The target was the bacterial toxin protein HigB.

Target sequence: MIQNFRCKETERLFRRQYSLTLPPSIQRIAQRKLAILDAAEKIEDLRVPPGNRLEKLKGDRQDQYSIRINEQWRICFRWDNGNILDVEIVDYHR

Starting minibinder sequence: NKEEKRRQARKLVRKGRKKLKEIRKENGGKISRREEFRKMFKFMIKLWKEYGGETMEAVMDAFIDYFLSGKDDEDDEEALLELAEAQQ

A model of the two together, with the target as the first chain:
């Protein structure tokens, strides 16, 4: 289950609210992905459907994973034994 | 063909609805929406492993959209089927 968020806009979408700062085109998809993320019991659950492109990150984000929203946007998070922490929608040019 | 895909989608939607009713009944009619969806997602992963493909993915997206809408399950088979068809 999701325990906390790294940014307010991500939390707003998880609460099924509209974000004024995120692109309108990604918000419905992001809400779907956040629901899947919150429901996951094992990290492997996030490989379904395969379009999630579950990835373990490296470098500054070495304890994080991401799942895909589209070719530009991802949801990053930490995984701690079924607890999902620091959830953040990230623009990949960062 | 389209008729076969629609028939398969309806079958998968019916399996999902049946599971949802079982989840609600097993918990004495009292379960949080969050826990209900978590159990439904586990079942959807099981179905994905059995069927896979675009039709199952569309049905999964339909159930997620249904959950996000906050709707109850009155007349939900046709609503879910319409949502699944909209994904395809």
């Amino acid at each position: 289950m999701i325990q906390n968020f790294r940014c307010k806009e991500t939390e707003r979408l998880f609460r099924r609210q509209y974000s004024l700062t995120l692109p309108p085109s990604i918000q419905r998809i992001a809400q779907r992905k956040l629901a899947i993320l919150d429901a996951a019991e094992k990290i492997e659950d996030l490989r379904v459907p395969p379009g999630n492109r579950l990835e373990k990150l490296k470098g500054d984000r070495q304890d994080q994973y991401s799942i895909r929203i589209n070719e530009q946007w991802r949801i990053c998070f930490r995984w701690d034994n079924g607890n999902i922490l620091d959830v953040e929608i990230v623009d990949y040019h960062r | 063909n389209k008729e076969e895909k629609r028939r398969q989608a309806r079958k998968l939607v019916r399996k999902g609805r049946k599971k949802l009713k079982e989840i609600r009944k097993e918990n004495g009619g009292k379960i949080s929406r969050r826990e209900e969806f978590r159990k439904m997602f586990k079942f959807m992963i099981k179905l994905w492993k059995e069927y896979g493909g675009e039709t199952m993915e569309a049905v999964m997206d339909a159930f997620i959209d249904y959950f996000l809408s906050g709707k109850d399950d009155e007349d939900d088979e046709e609503a879910l089927l319409e949502l699944a068809e909209a994904q395809q």

All structures and binding outcomes here were computational predictions, and none came from an assay.

The first mutant changed E to D at binder position 57, in helix 3, where the glutamate lay against target P49. Predicted affinity was maintained, and the starting design remained the incumbent. The shorter aspartate only grazed P49, so that contact probably contributed little.

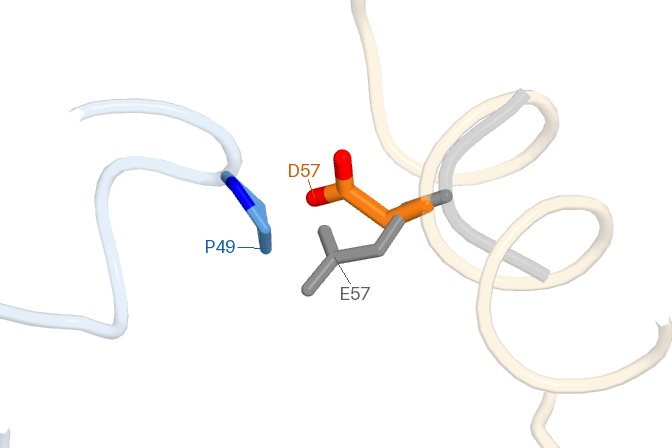
E to D at position 57 beside target P49, with the old side chain gray, the new one orange and target residues blue. Throughout, dashed lines are the polar contacts of just the one model drawn; a bond that most other predictions lack is treated as absent in the text.

Binder I64, also in helix 3, rested on target R32 and I36. Introducing I to V at position 64 left predicted affinity unchanged and was not kept. Valine reached both residues, suggesting that the extra carbon was dispensable.

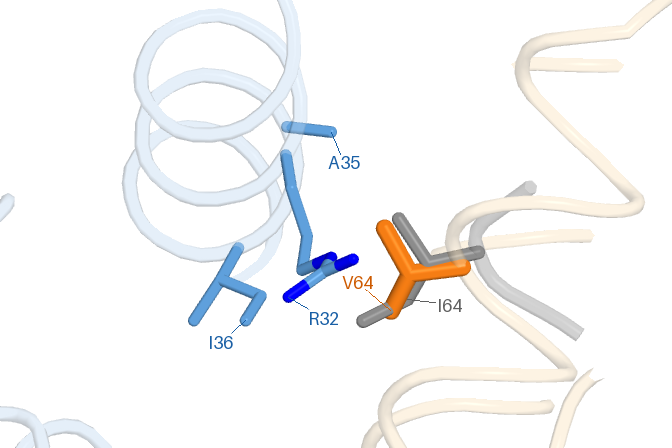
I to V at position 64, with target R32, A35 and I36.

Next came F to L at position 37, K to R at 42 and W to F at 48, all in helix 2, with D to N at 61 in helix 3. The old residues touched target A35 and A39, E41, V48 and P50, and R32, respectively. This sequence was predicted to bind about as tightly as the incumbent, which stayed. Leucine lost most of its packing and asparagine lost the salt bridge to R32, while arginine added one to target D45 and phenylalanine preserved tryptophan's contacts. Gains and losses may have cancelled.

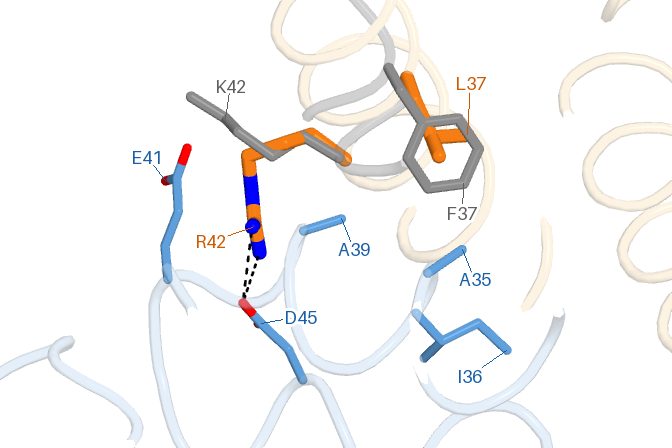
K to R at position 42 and F to L at 37, with target A35, I36, A39, E41 and D45.

Another mutant combined E to F at position 35, R to I at 38, W to Y at 48 and E to M at 57. Binder E35 had brushed target M1, while R38 lay on A39 and paired with E41. Together the mutations weakened predicted affinity. Phenylalanine and isoleucine settled against M1 and tyrosine held V48 and P50, but methionine found no steady partner. The lost salt bridge to E41 was one plausible cost.

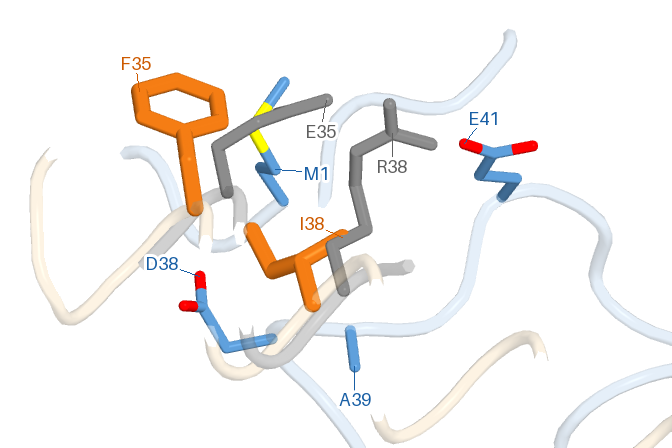
R to I at position 38 and E to F at 35, with target M1, D38, A39 and E41.

F to L at position 37 and R to W at 38 were then joined by D to E at 61 and D to T at 65. Both binder aspartates had paired with target R32, and D65 also with R28. Predicted affinity fell sharply. No reliable binding pose emerged, so the cause could not be traced, although several salt bridges had been disturbed at once.

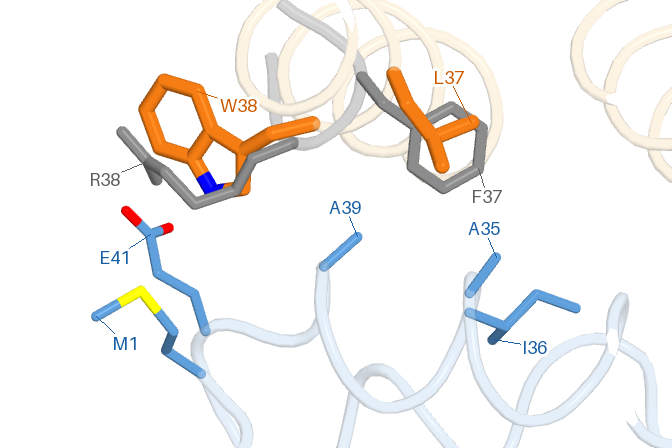
R to W at position 38 and F to L at 37, with target M1, A35, I36, A39 and E41.

Introducing E to Y at position 57, the binder residue beside target P49, decreased predicted affinity. The ring lay on both P49 and P50, usually a good pairing for an aromatic, so the contacts did not explain the loss.

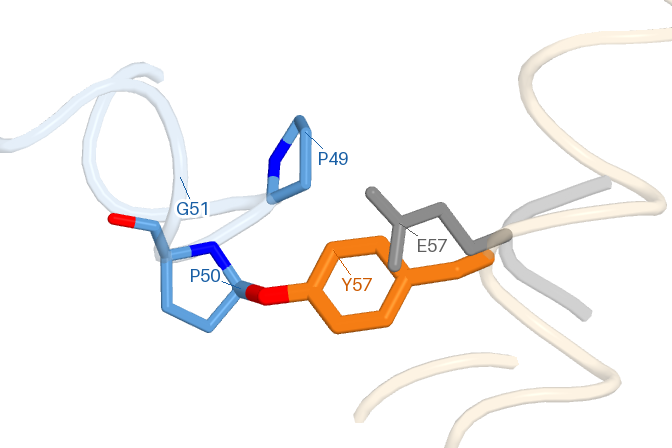
E to Y at position 57, with target P49, P50 and G51.

D to W at position 65 replaced the binder acid that bridged target R28 and R32. This sequence was predicted to bind more loosely. Tryptophan leaned on R28, which apparently could not repay the loss of charge pairing in this basic patch.

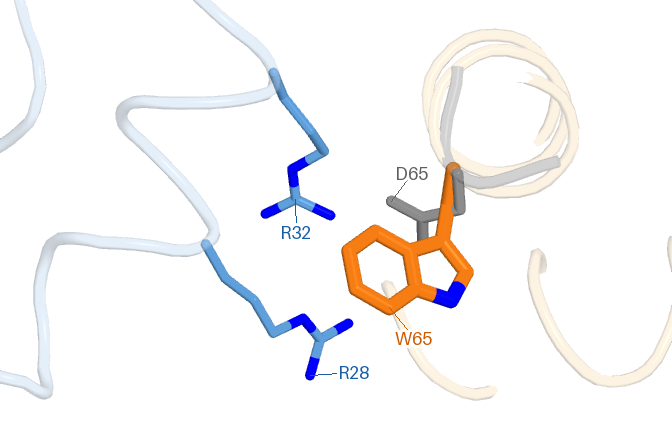
D to W at position 65, with target R28 and R32.

The next mutant carried F to D at position 41, K to F at 42, I to V at 45 and F to W at 67. Binder F41 had covered target I36 and A39, K42 paired with E41, I45 touched D45, and the F67 backbone hydrogen-bonded to R16. The set weakened predicted affinity. Valine shifted to target V48 and tryptophan lay on R16, but aspartate scarcely reached the hydrophobic patch and the new phenylalanine had no steady contact. Losing both nonpolar packing and a salt bridge probably hurt.

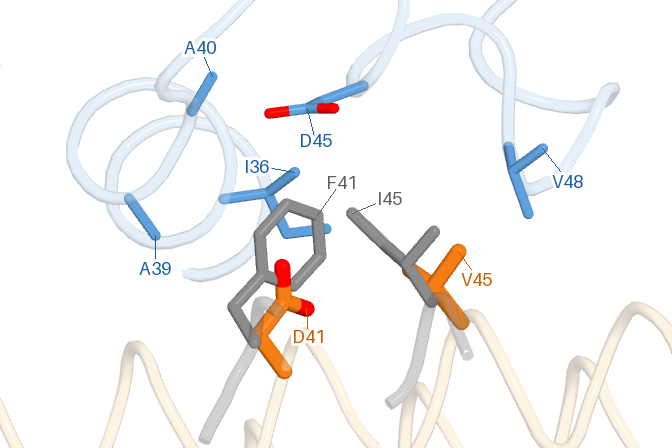
F to D at position 41 and I to V at 45, with target I36, A39, A40, D45 and V48.

Helix 2 then took R to L at position 34, E to Y at 35, R to G at 38 and F to M at 41. Binder R34 had touched target M1, hydrogen-bonded to the I2 backbone and paired with D38, while the others met M1, E41 and the I36 and A39 patch. Predicted affinity dropped steeply, and no dependable pose was found. Removing both arginines from an acidic stretch of the target was a likely contributor.

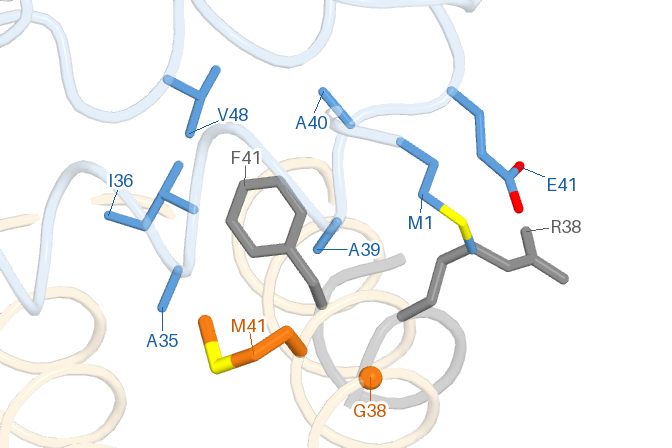
F to M at position 41 and R to G at 38, with target M1, A35, I36, A39, A40, E41 and V48.

Binder D61 sat against target R32 in a salt bridge. Introducing D to Y at position 61 increased predicted affinity, and this mutant became the incumbent. Tyrosine packed on R32, reached P49 and hydrogen-bonded to K33, while binder I45 picked up target V48. A ring with a polar tip seemed to use this site more fully than a short acid.

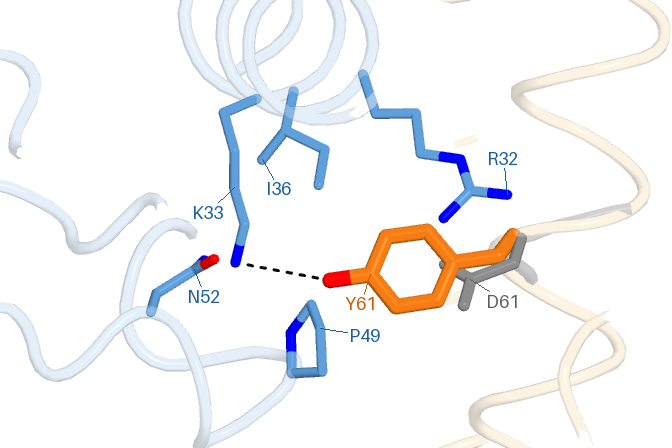
D to Y at position 61, with target R32, K33, I36, P49 and N52.

On that background came F to Y at position 37, Y to W at 61, I to L at 64 and L to A at 68. Besides the contacts already described, binder L68 had lain on target R16, Q31 and R32 and hydrogen-bonded to R16 through its backbone. The sequence was predicted to bind far more loosely. Tyrosine kept phenylalanine's contacts, and tryptophan packed broadly but lacked the K33 hydrogen bond. Leucine and alanine made only glancing contact, suggesting a poorly seated helix 3.

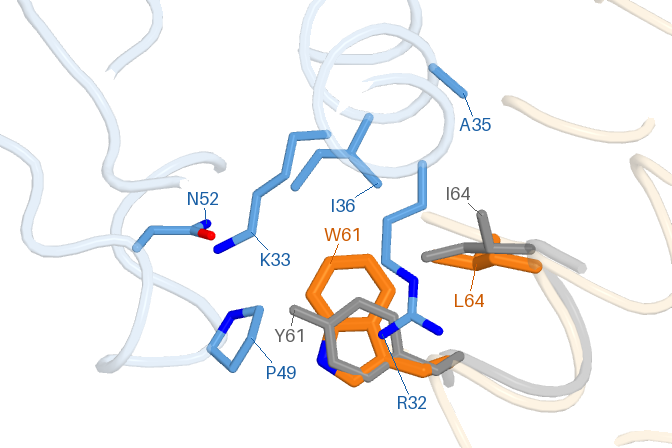
Y to W at position 61 and I to L at 64, with target R32, K33, A35, I36, P49 and N52.

R to K at position 38, I to M at 45, E to K at 57 and F to M at 67 followed. The old residues touched target M1, A39 and E41, then D45 and V48, P49, and R16, respectively. The combination weakened predicted affinity. Binder K38 kept the salt bridge and M45 the packing, but K57 made no steady contact and M67 nearly left R16. Those losses, with binder L68 slipping off Q31 and R32, may have been responsible.

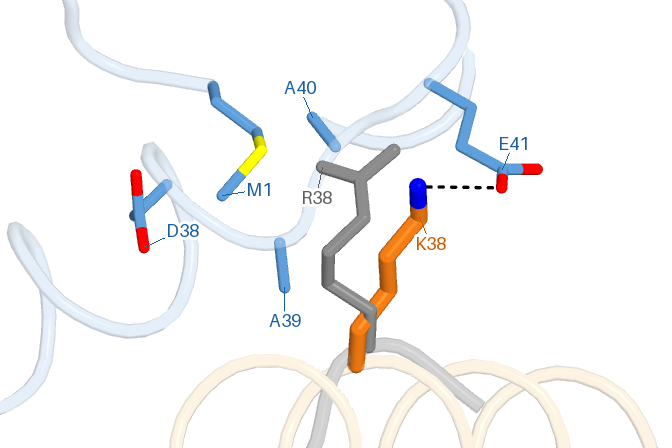
R to K at position 38, with target M1, D38, A39, A40 and E41.

R to M at position 34 altered the binder residue holding target M1, I2 and D38. Predicted affinity decreased. Methionine merely brushed D38, and its uncharged side chain could supply neither the salt bridge nor the hydrogen bond, the likely reason.

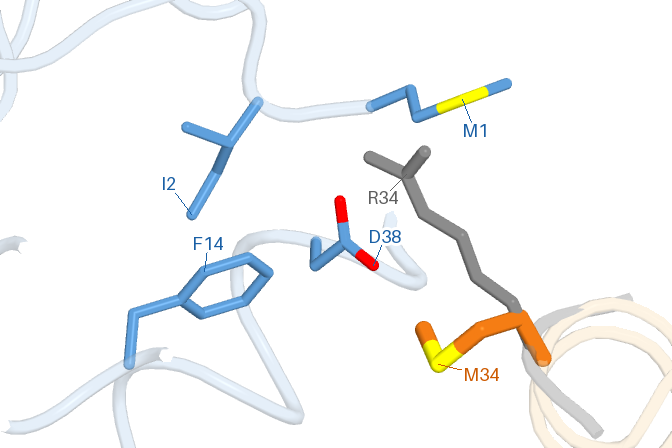
R to M at position 34, with target M1, I2, F14 and D38.

Binder Y61 spanned target R32, K33 and P49. Introducing Y to K at position 61 lowered predicted affinity. Lysine retained only R32 and placed a positive charge beside it, so repulsion probably compounded the lost contacts.

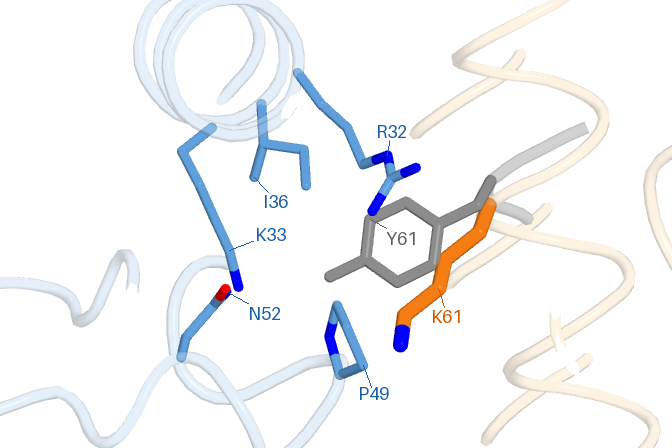
Y to K at position 61, with target R32, K33, I36, P49 and N52.

The next mutant had G to L at position 16, F to Y at 41, W to Y at 48 and I to V at 64. Binder G16, in helix 1, had no steady target contact, F41 covered I36 and A39, W48 lay on V48 and P50, and I64 on R32 and I36. The sequence was predicted to bind more tightly and became the incumbent.

Binder Y41 kept the old packing, added target A40 and D45, and hydrogen-bonded to the backbone of D45 and V48. Binder Y48 and V64 preserved their predecessors' contacts, L16 stayed off the interface, and E57 gained a hydrogen bond to the target G51 backbone. The new hydroxyl at 41 was an attractive explanation, but that mutation was never tested alone.

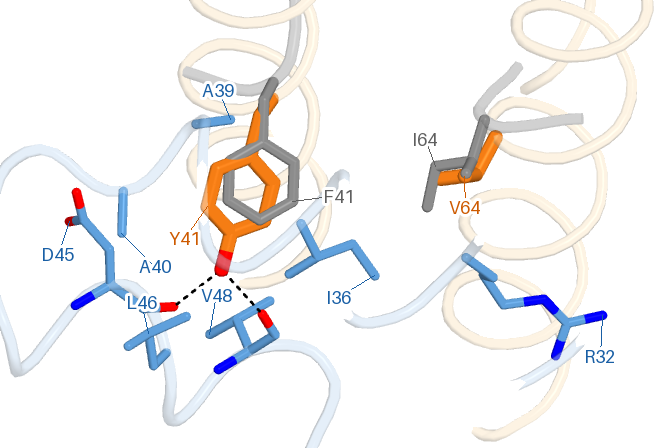
F to Y at position 41 and I to V at 64, with target R32, I36, A39, A40, D45, L46 and V48.

Then came F to Y at position 37, Y to E at 48, Y to N at 61 and A to I at 79. Binder F37 had covered target A35, I36 and A39, Y48 lay on V48 and P50, Y61 spanned R32, K33 and P49, and A79 in helix 4 had no steady contact. The set weakened predicted affinity. Positions 37 and 48 kept their partners and 79 gained none, while asparagine hydrogen-bonded to R32 but gave up K33 and P49. Trading two rings for smaller polar side chains plausibly cost packing.

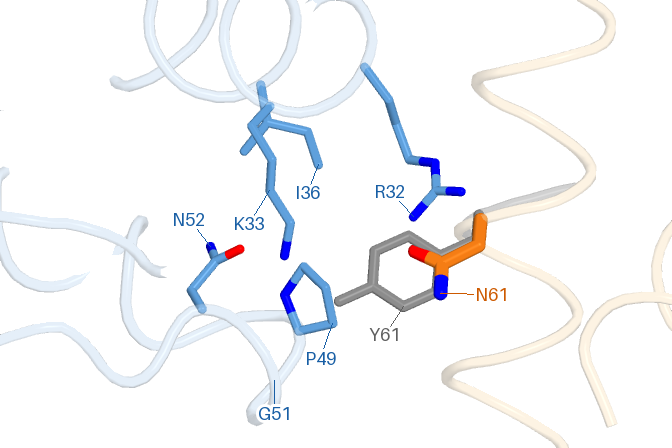
Y to N at position 61, with target R32, K33, I36, P49, G51 and N52.

The best design therefore carried G to L at position 16, F to Y at 41, W to Y at 48, D to Y at 61 and I to V at 64. It had a confidently modelled interface and was predicted to bind far better than the start.

Final sequence: NKEEKRRQARKLVRKLRKKLKEIRKENGGKISRREEFRKMYKFMIKLYKEYGGETMEAVMYAFVDYFLSGKDDEDDEEALLELAEAQQ

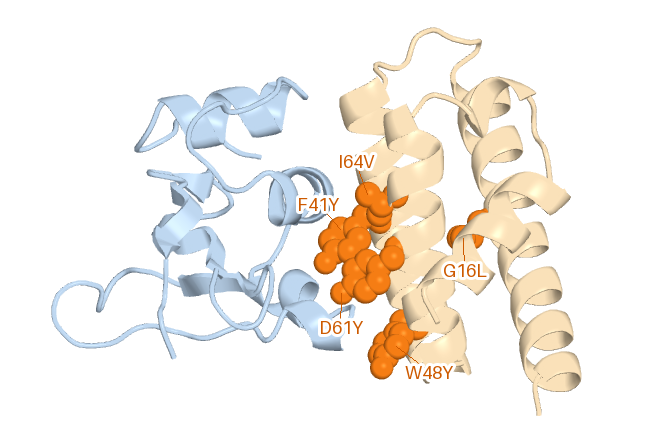
The final complex, with the target pale blue, the binder pale orange and side chains differing from the start as orange spheres.

Overall, the predictions favored binder helices 2 and 3 presenting a nonpolar center flanked by complementary charges. Binder F37, Y41, I45, Y48, M60 and V64 covered the target surface formed by A35, I36, A39, V48, P49 and P50, with either valine or isoleucine serving at 64. Tyrosines that both packed and hydrogen-bonded were favored at 61 and, less certainly, at 41.

Around that center, the predictions favored arginine at binder 34 for target D38, basic residues at 38 and 42 for E41, and aspartate at 65 for R32, with L68 retained near R16. They disfavored lysine at 61, tyrosine in place of the acid at 57, and hydrophobic replacements for the charges at 34 and 65. Acids at 41 or 48 and alanine at 68 also looked unpromising, though these were seen only in combinations.